The target was NAD(P)H-quinone oxidoreductase subunit N from Microcystis aeruginosa.

Target sequence: MALLTTGKPFIRDLEQYGALGVYAPLEGGYEGRYQRRLRATGYNVLHITARGLGDLSAYLTGIHGVRPPHLGKKNIGREAAVGPVYFIPPIATYQLENLPPKSKGLVIWIIESFVLSSEEKQYLINLSQQEPRLKFVLELGGERYFRWQPLSKSLIAA

Starting nanobody, numbered sequentially along the chain: EVQLVESGGGVVQPGGSLRLSCAASGFTFRVAPLYWYRQAAGIERELIASIRFGGSTEYADSVKGRFTISRDNSENTMYLQMNSLRAEDTGLYYCVKPDYRYLEPGKADLVWGQGTLVTVSS

Modelled complex:
């Protein structure tokens, strides 16, 4: 069954479980439709990819350093890891601290989440339980029809 | 305005214990990373313990196994339980929060409390 008949059951489940896994067709723009619906409902939405984050807990809840490859300059790819370290605030903490007063909360929408381990997914579930204003939506793969489930169900692959 | 107020410092014998408190206000306490630093005379300030949103903790090797950082979100208070104290633990202990407004290359800006003095002496 296609998810697009209503966003209401999607948001209800997100609010109930705190973290959802989704499967979506590559074509169709479903990501944008559900993000727009979440914003219209009163959520702030942050869109990130799981690929290349390193330690997920440090990225979300700790100050971490990056060396950006370049600020528009060419000829730095051969030594891209050399240069100043920019300290990035903990993404989840920073966004939560800067929510508007009337916001319902923060939804972190994570694409390419198939690279996350069961331990990392459990960590996200735990964060959403500790902070009710924090929700997660993880894109776990592609399928013919858009569907979702509580993220906890994706931990049991058996 | 971020405010951090330490208390619980004092004089204690080697092998003794103290519990430091940090009362915090002016930010969303439950989601903020928080640190304990210390400074002995003539030495640079040392990061000794950190706690993050989600509960992860880290410790300097010099205090690992003896000190425990914790937080009480209902009271907006962070703690440092210090056990098996040694003379080298003497110093000013600071409660610290990162200031995200001014993150610059090579620096993380920090908001500091005023410090509480711990003296370990026979």
């Amino acid at each position: 069954m296609a998810l697009l008949t209503t966003g209401k059951p999607f948001i209800r489940d997100l609010e109930q479980y705190g973290a959802l896994g989704v499967y979506a067709p590559l074509e169709g723009g479903y990501e944008g439709r559900y993000q727009r619906r979440l914003r219209a409902t009163g959520y702030n939405v942050l869109h990130i990819t799981a690929r290349g984050l390193g330690d997920l807990s440090a990225y979300l809840t700790g100050i971490h350093g990056v060396r950006p490859p370049h600020l528009g300059k060419k000829n730095i790819g051969r030594e891209a890891a050399v240069g100043p370290v920019y300290f990035i605030p903990p993404i989840a903490t920073y966004q939560l601290e800067n929510l508007p007063p009337k916001s319902k909360g923060l939804v972190i929408w994570i694409i390419e989440s198939f690279v996350l381990s069961s331990e990392e997914k459990q960590y996200l579930i735990n964060l959403s339980q500790q902070e009710p204003r924090l929700k997660f939506v993880l894109e776990l793969g592609g399928e013919r029809y858009f569907r979702w489930q509580p993220l906890s169900k994706s931990l049991i692959a058996a | 305005e971020v405010q951090l107020v330490e208390s619980g410092g004092g004089v204690v014998q080697p092998g003794g214990s103290l519990r430091l408190s940090c009362a915090a206000s002016g930010f969303t306490f439950r989601v903020a990373p928080l640190y304990w630093y210390r400074q002995a005379a003539g030495i640079e300030r040392e990061l000794i313990a950190s706690i993050r949103f989600g509960g992860s903790t880290e410790y300097a090797d010099s205090v690992k196994g003896r000190f425990t950082i914790s937080r009480d979100n209902s009271e907006n208070t962070m703690y440092l339980q210090m056990n098996s104290l040694r003379a080298e633990d003497t110093g000013l202990y600071y409660c610290v929060k990162p200031d995200y407004r001014y993150l610059e290359p090579g620096k993380a800006d920090l908001v500091w409390g005023q410090g509480t003095l711990v003296t370990v002496s026979s």

All structures and binding outcomes described here were computed, not measured.

The first variant, Pro105Val, replaced a proline in the binder's CDR3 that rested against target Tyr86. The swap was computed to be neutral, and the starting design remained the parent, the best design so far. Valine met the same tyrosine, suggesting that either compact nonpolar side chain could serve against this ring.

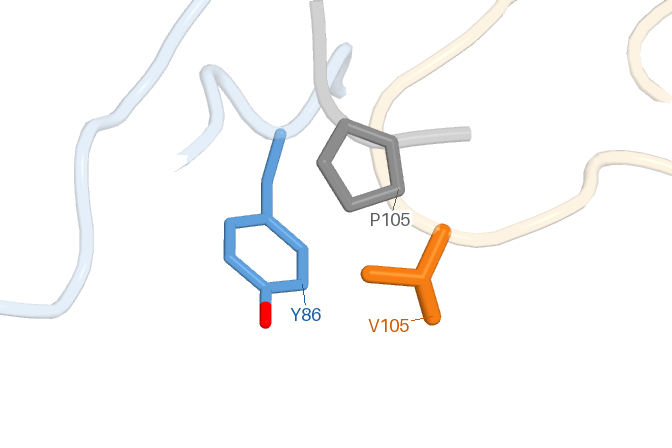
Pro105Val beside target Tyr86, with the old binder laid onto the new pose, the old side chain gray, the new one orange and target residues blue. Only one of the repeated predictions is pictured each time, with dashes for its possible hydrogen bonds; the text goes by what most predictions agree on, which may be fewer bonds.

Gly54His added a ring to a CDR2 glycine that grazed target Leu127 and Gln130. This was computed to be strongly unfavorable and was dropped. The binder could no longer be placed reliably. Histidine may have crowded the target helix, or the loop may have needed a backbone conformation that glycine adopts more easily.

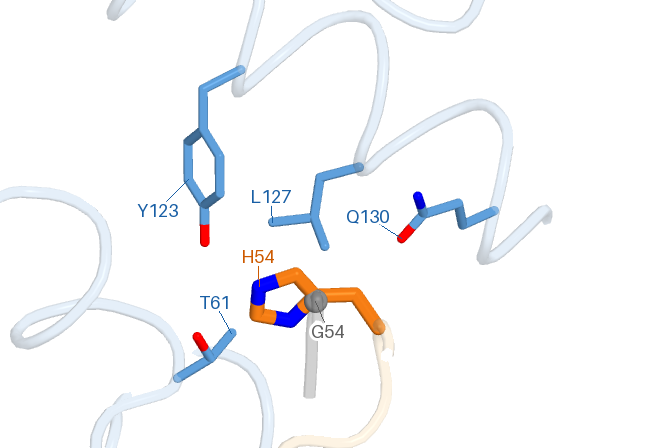
Gly54His with target Thr61, Tyr123, Leu127 and Gln130.

Leu103Val shortened a CDR3 side chain that lay against target Pro89. Its computed effect was neutral, so the parent stood. Valine kept that contact and also reached target Phe87, apparently providing an equivalent nonpolar surface.

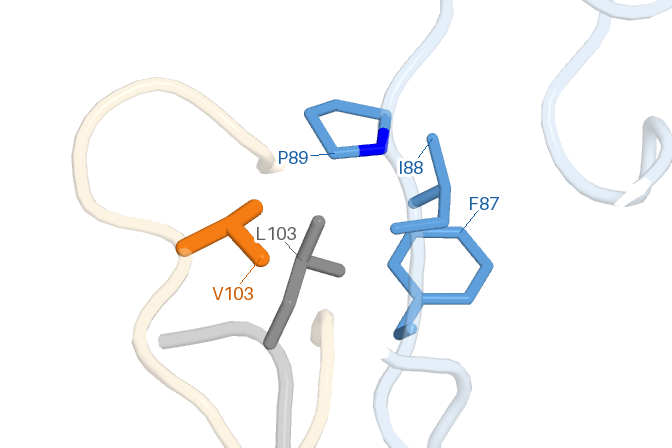
Leu103Val with target Phe87, Ile88 and Pro89.

In CDR1, Val31Asp changed a residue that nestled against target Thr93 and Leu96 and hydrogen-bonded to Thr93 through its backbone. The variant was computed to be strongly unfavorable and was discarded. No dependable binding arrangement emerged, plausibly because a carboxylate would have to shed water to occupy this largely nonpolar spot.

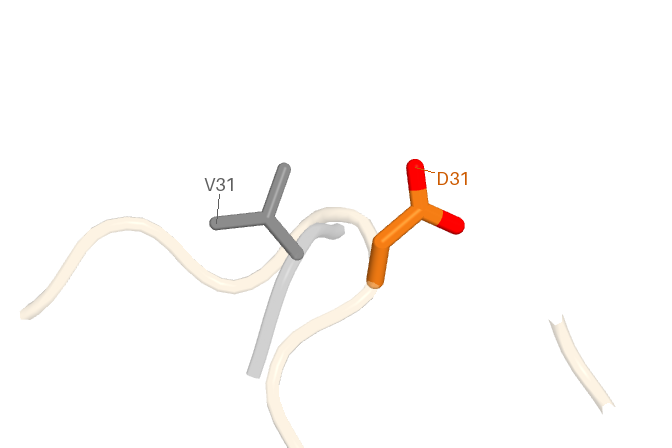
Val31Asp, with the old binder laid onto the new pose and no target residue drawn.

Gly106Tyr altered a CDR3 glycine whose backbone hydrogen-bonded to that of target Val85. Computed to be neutral, it was not kept. Tyrosine lost the bond and only brushed target Pro84 and Val85. Gains elsewhere, including a hydrogen bond from binder Tyr100 to target Glu97, may have compensated.

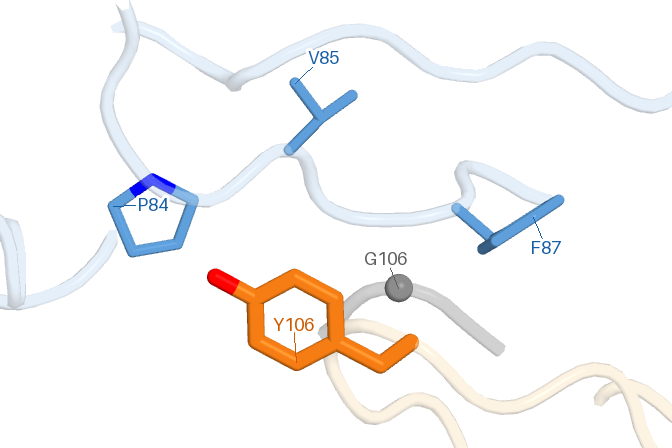
Gly106Tyr with target Pro84, Val85 and Phe87.

Leu103Gly removed the binder side chain that leaned on target Pro89. The computed outcome was neutral, leaving the parent in place. Glycine merely skimmed target Tyr94, while binder Pro33 picked up target Ile63. Since leucine, valine and glycine fared alike, the side chain at position 103 probably contributed little.

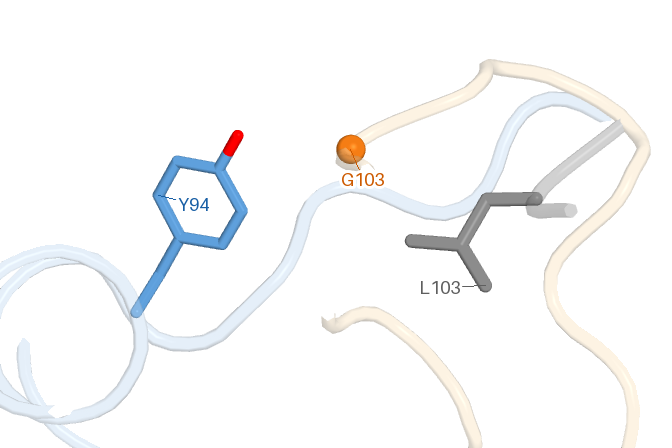
Leu103Gly near target Tyr94, with the old binder laid onto the new pose.

Lys107Pro replaced a CDR3 lysine that had no lasting contact with the target. This swap too was computed to be neutral and was set aside. Proline settled against target Phe87, and binder Leu103 gained target Leu71 and Phe87, but binder Arg52 left target Thr61. The added nonpolar contact brought no evident net benefit.

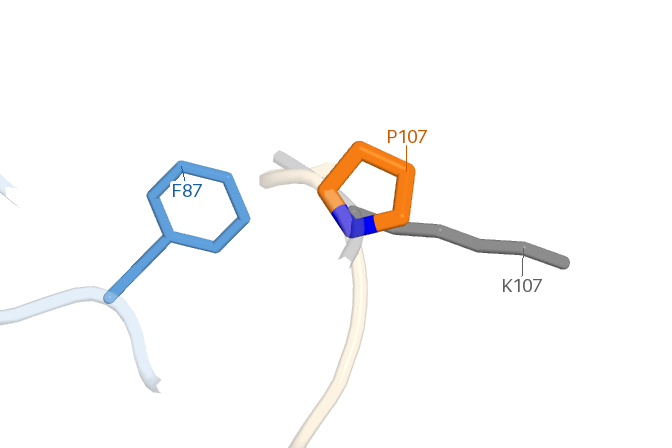
Lys107Pro beside target Phe87.

Phe53Asn+Lys107Val changed the same lysine together with a CDR2 phenylalanine seated among target Thr61, Leu96, Leu127, Glu131 and Leu134. The pair was computed to be strongly unfavorable and was not carried forward. The binder's position became uncertain. A small polar amide would probably fill this leucine-rich pocket poorly, although neither swap was tested alone.

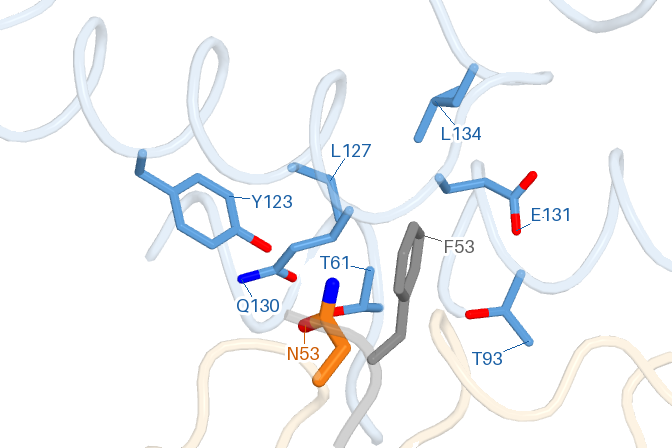
Phe53Asn with target Thr61, Thr93, Tyr123, Leu127, Gln130, Glu131 and Leu134.

Arg30Ile+Tyr35Asn altered two CDR1 residues. The arginine had formed a salt bridge with target Glu131 and a hydrogen bond to the backbone of target Gln130, while the tyrosine lightly touched target Ile63. Together the swaps were computed to be neutral, and the parent was retained. Isoleucine lay against Gln130, and asparagine found no steady partner. The binder shifted and its Lys97 formed a salt bridge with target Glu97, perhaps offsetting the lost charge pair.

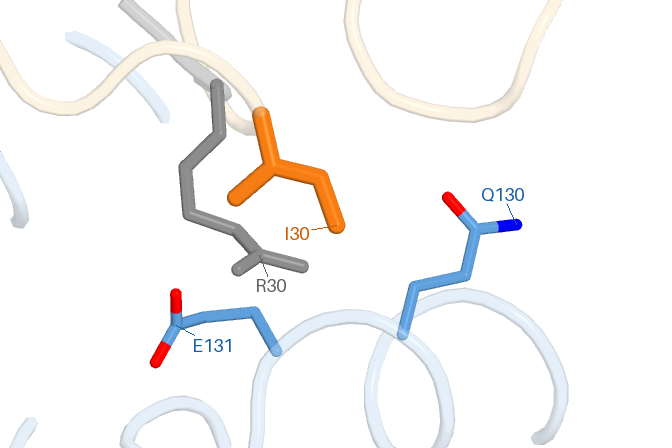
Arg30Ile with target Gln130 and Glu131.

Glu104Gly removed a CDR3 glutamate that made no persistent target contact. The swap was computed to be favorable, and this variant became the parent. The glycine backbone hydrogen-bonded to the backbone of target Phe87, and binder Arg52 gained contact with target Ala58. Glycine's conformational freedom probably let the main chains pair, though removing the charge may also have helped.

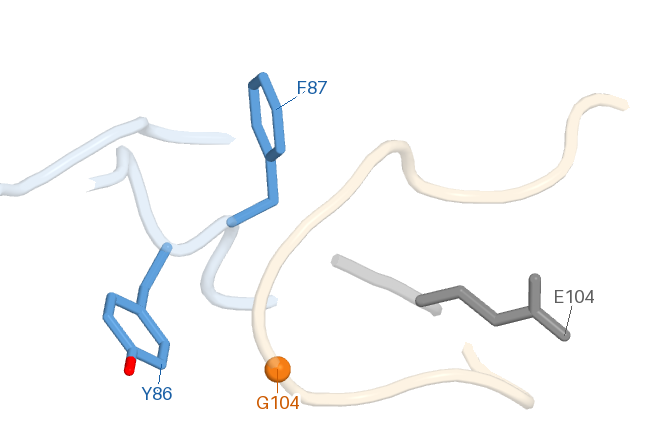
Glu104Gly with target Tyr86 and Phe87, the old binder laid onto the new pose.

On this parent, Thr28Tyr+Asp99Asn replaced a CDR1 threonine that grazed target Glu97 and Arg133 and a CDR3 aspartate with no steady target partner. The combination was computed to be favorable, and both swaps passed into the new parent. Tyrosine spread across target Leu96, Glu97 and Glu131 and hydrogen-bonded to Glu131, while asparagine remained unengaged. Binder Pro33 lost contact with target Pro90. A ring tipped with a hydroxyl plausibly suited this mixed nonpolar and acidic surface, but the gain could not be assigned to either swap alone.

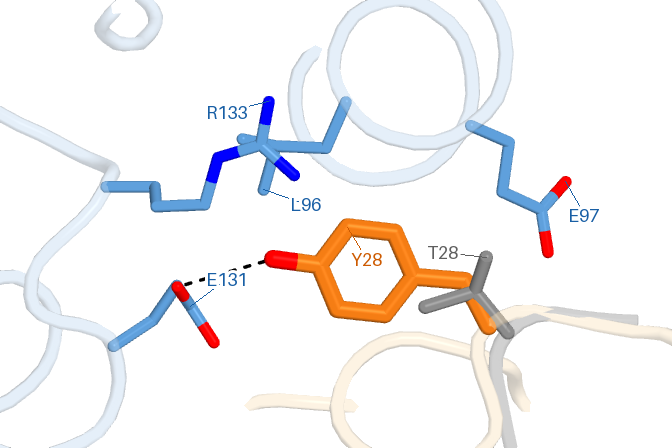
Thr28Tyr with target Leu96, Glu97, Glu131 and Arg133.

Pro98Val exchanged a CDR3 proline that sat against target Ile63. The result was computed to be neutral, and proline stayed. Valine covered the same isoleucine, suggesting that the contact did not depend on proline's rigid ring.

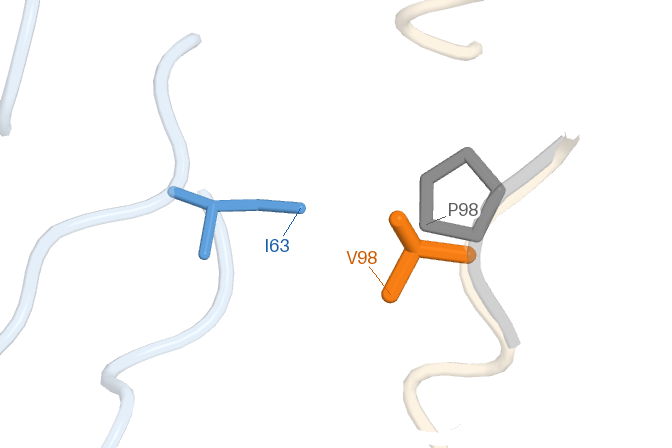
Pro98Val beside target Ile63.

Pro33Leu lengthened a CDR1 residue that by then made only glancing contact with target Ile63 and Thr93. Computed to be favorable, this variant became the parent. Leucine fitted against target Gly62 and Ile63, and binder Val31 gained target Glu131. The longer nonpolar side chain probably reached a target loop that proline had covered poorly.

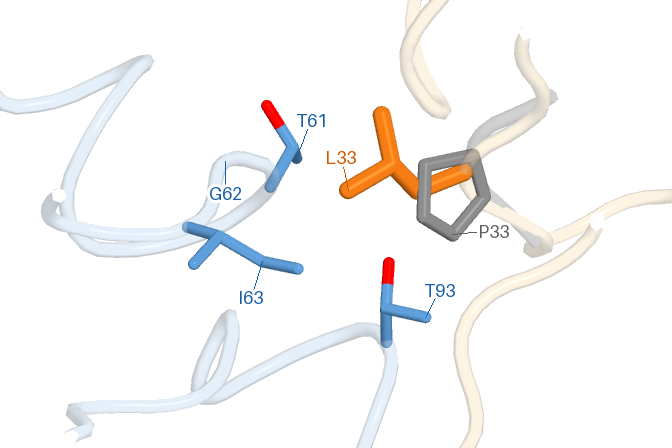
Pro33Leu with target Thr61, Gly62, Ile63 and Thr93.

Leu33Gly stripped away the binder side chain now covering target Gly62 and Ile63. The change was computed to be unfavorable, so leucine was kept. Glycine held no steady target contact, and new contacts elsewhere did not make up the difference. That leucine outdid both proline and glycine pointed to a need for nonpolar reach, beyond simply freeing the backbone from proline.

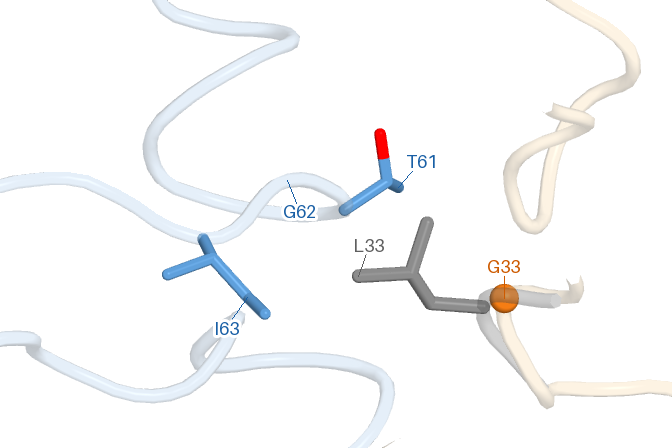
Leu33Gly with target Thr61, Gly62 and Ile63.

The best design overall carried Thr28Tyr+Pro33Leu+Asp99Asn+Glu104Gly. It was computed to be far more favorable than the start, with moderate confidence in its predicted interface.

Final sequence: EVQLVESGGGVVQPGGSLRLSCAASGFYFRVALLYWYRQAAGIERELIASIRFGGSTEYADSVKGRFTISRDNSENTMYLQMNSLRAEDTGLYYCVKPNYRYLGPGKADLVWGQGTLVTVSS

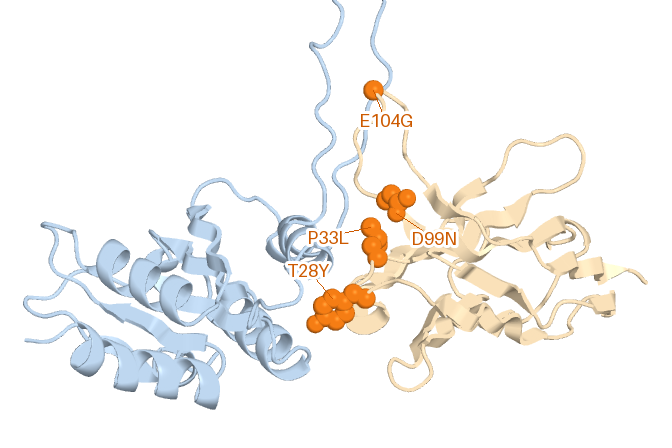
The final complex, with the target pale blue, the binder pale orange and the side chains that differ from the start as orange spheres.

The predictions favored a binder that covered the target's nonpolar patches and made polar bonds beside them. Binder Phe53 supplied a large hydrophobic ring among target Leu96, Leu127 and Leu134, with a compact nonpolar Val31 nearby and glycine at position 54. Position 33 did best with leucine's reach toward target Gly62 and Ile63. Binder position 98 met Ile63 with either proline or valine, while binder Tyr100, never varied, spanned target Ile63, Pro89, Pro90, Thr93 and Tyr94. The predictions also favored glycine at binder position 104, paired with the backbone of target Phe87, and tyrosine at 28 against target Leu96, Glu97 and Glu131, the latter swap tested only alongside Asp99Asn.

Binder Arg30 and Lys97 formed modelled salt bridges with target Glu131 and Glu97, respectively, although the arginine appeared replaceable. Binder positions 103, 105, 106 and 107 tolerated the single swaps tried without predicted gain. The predictions argued against a negative charge at 31, bulk at 54, loss of the side chain at 33 and, on the evidence of a paired swap, a small polar residue at 53.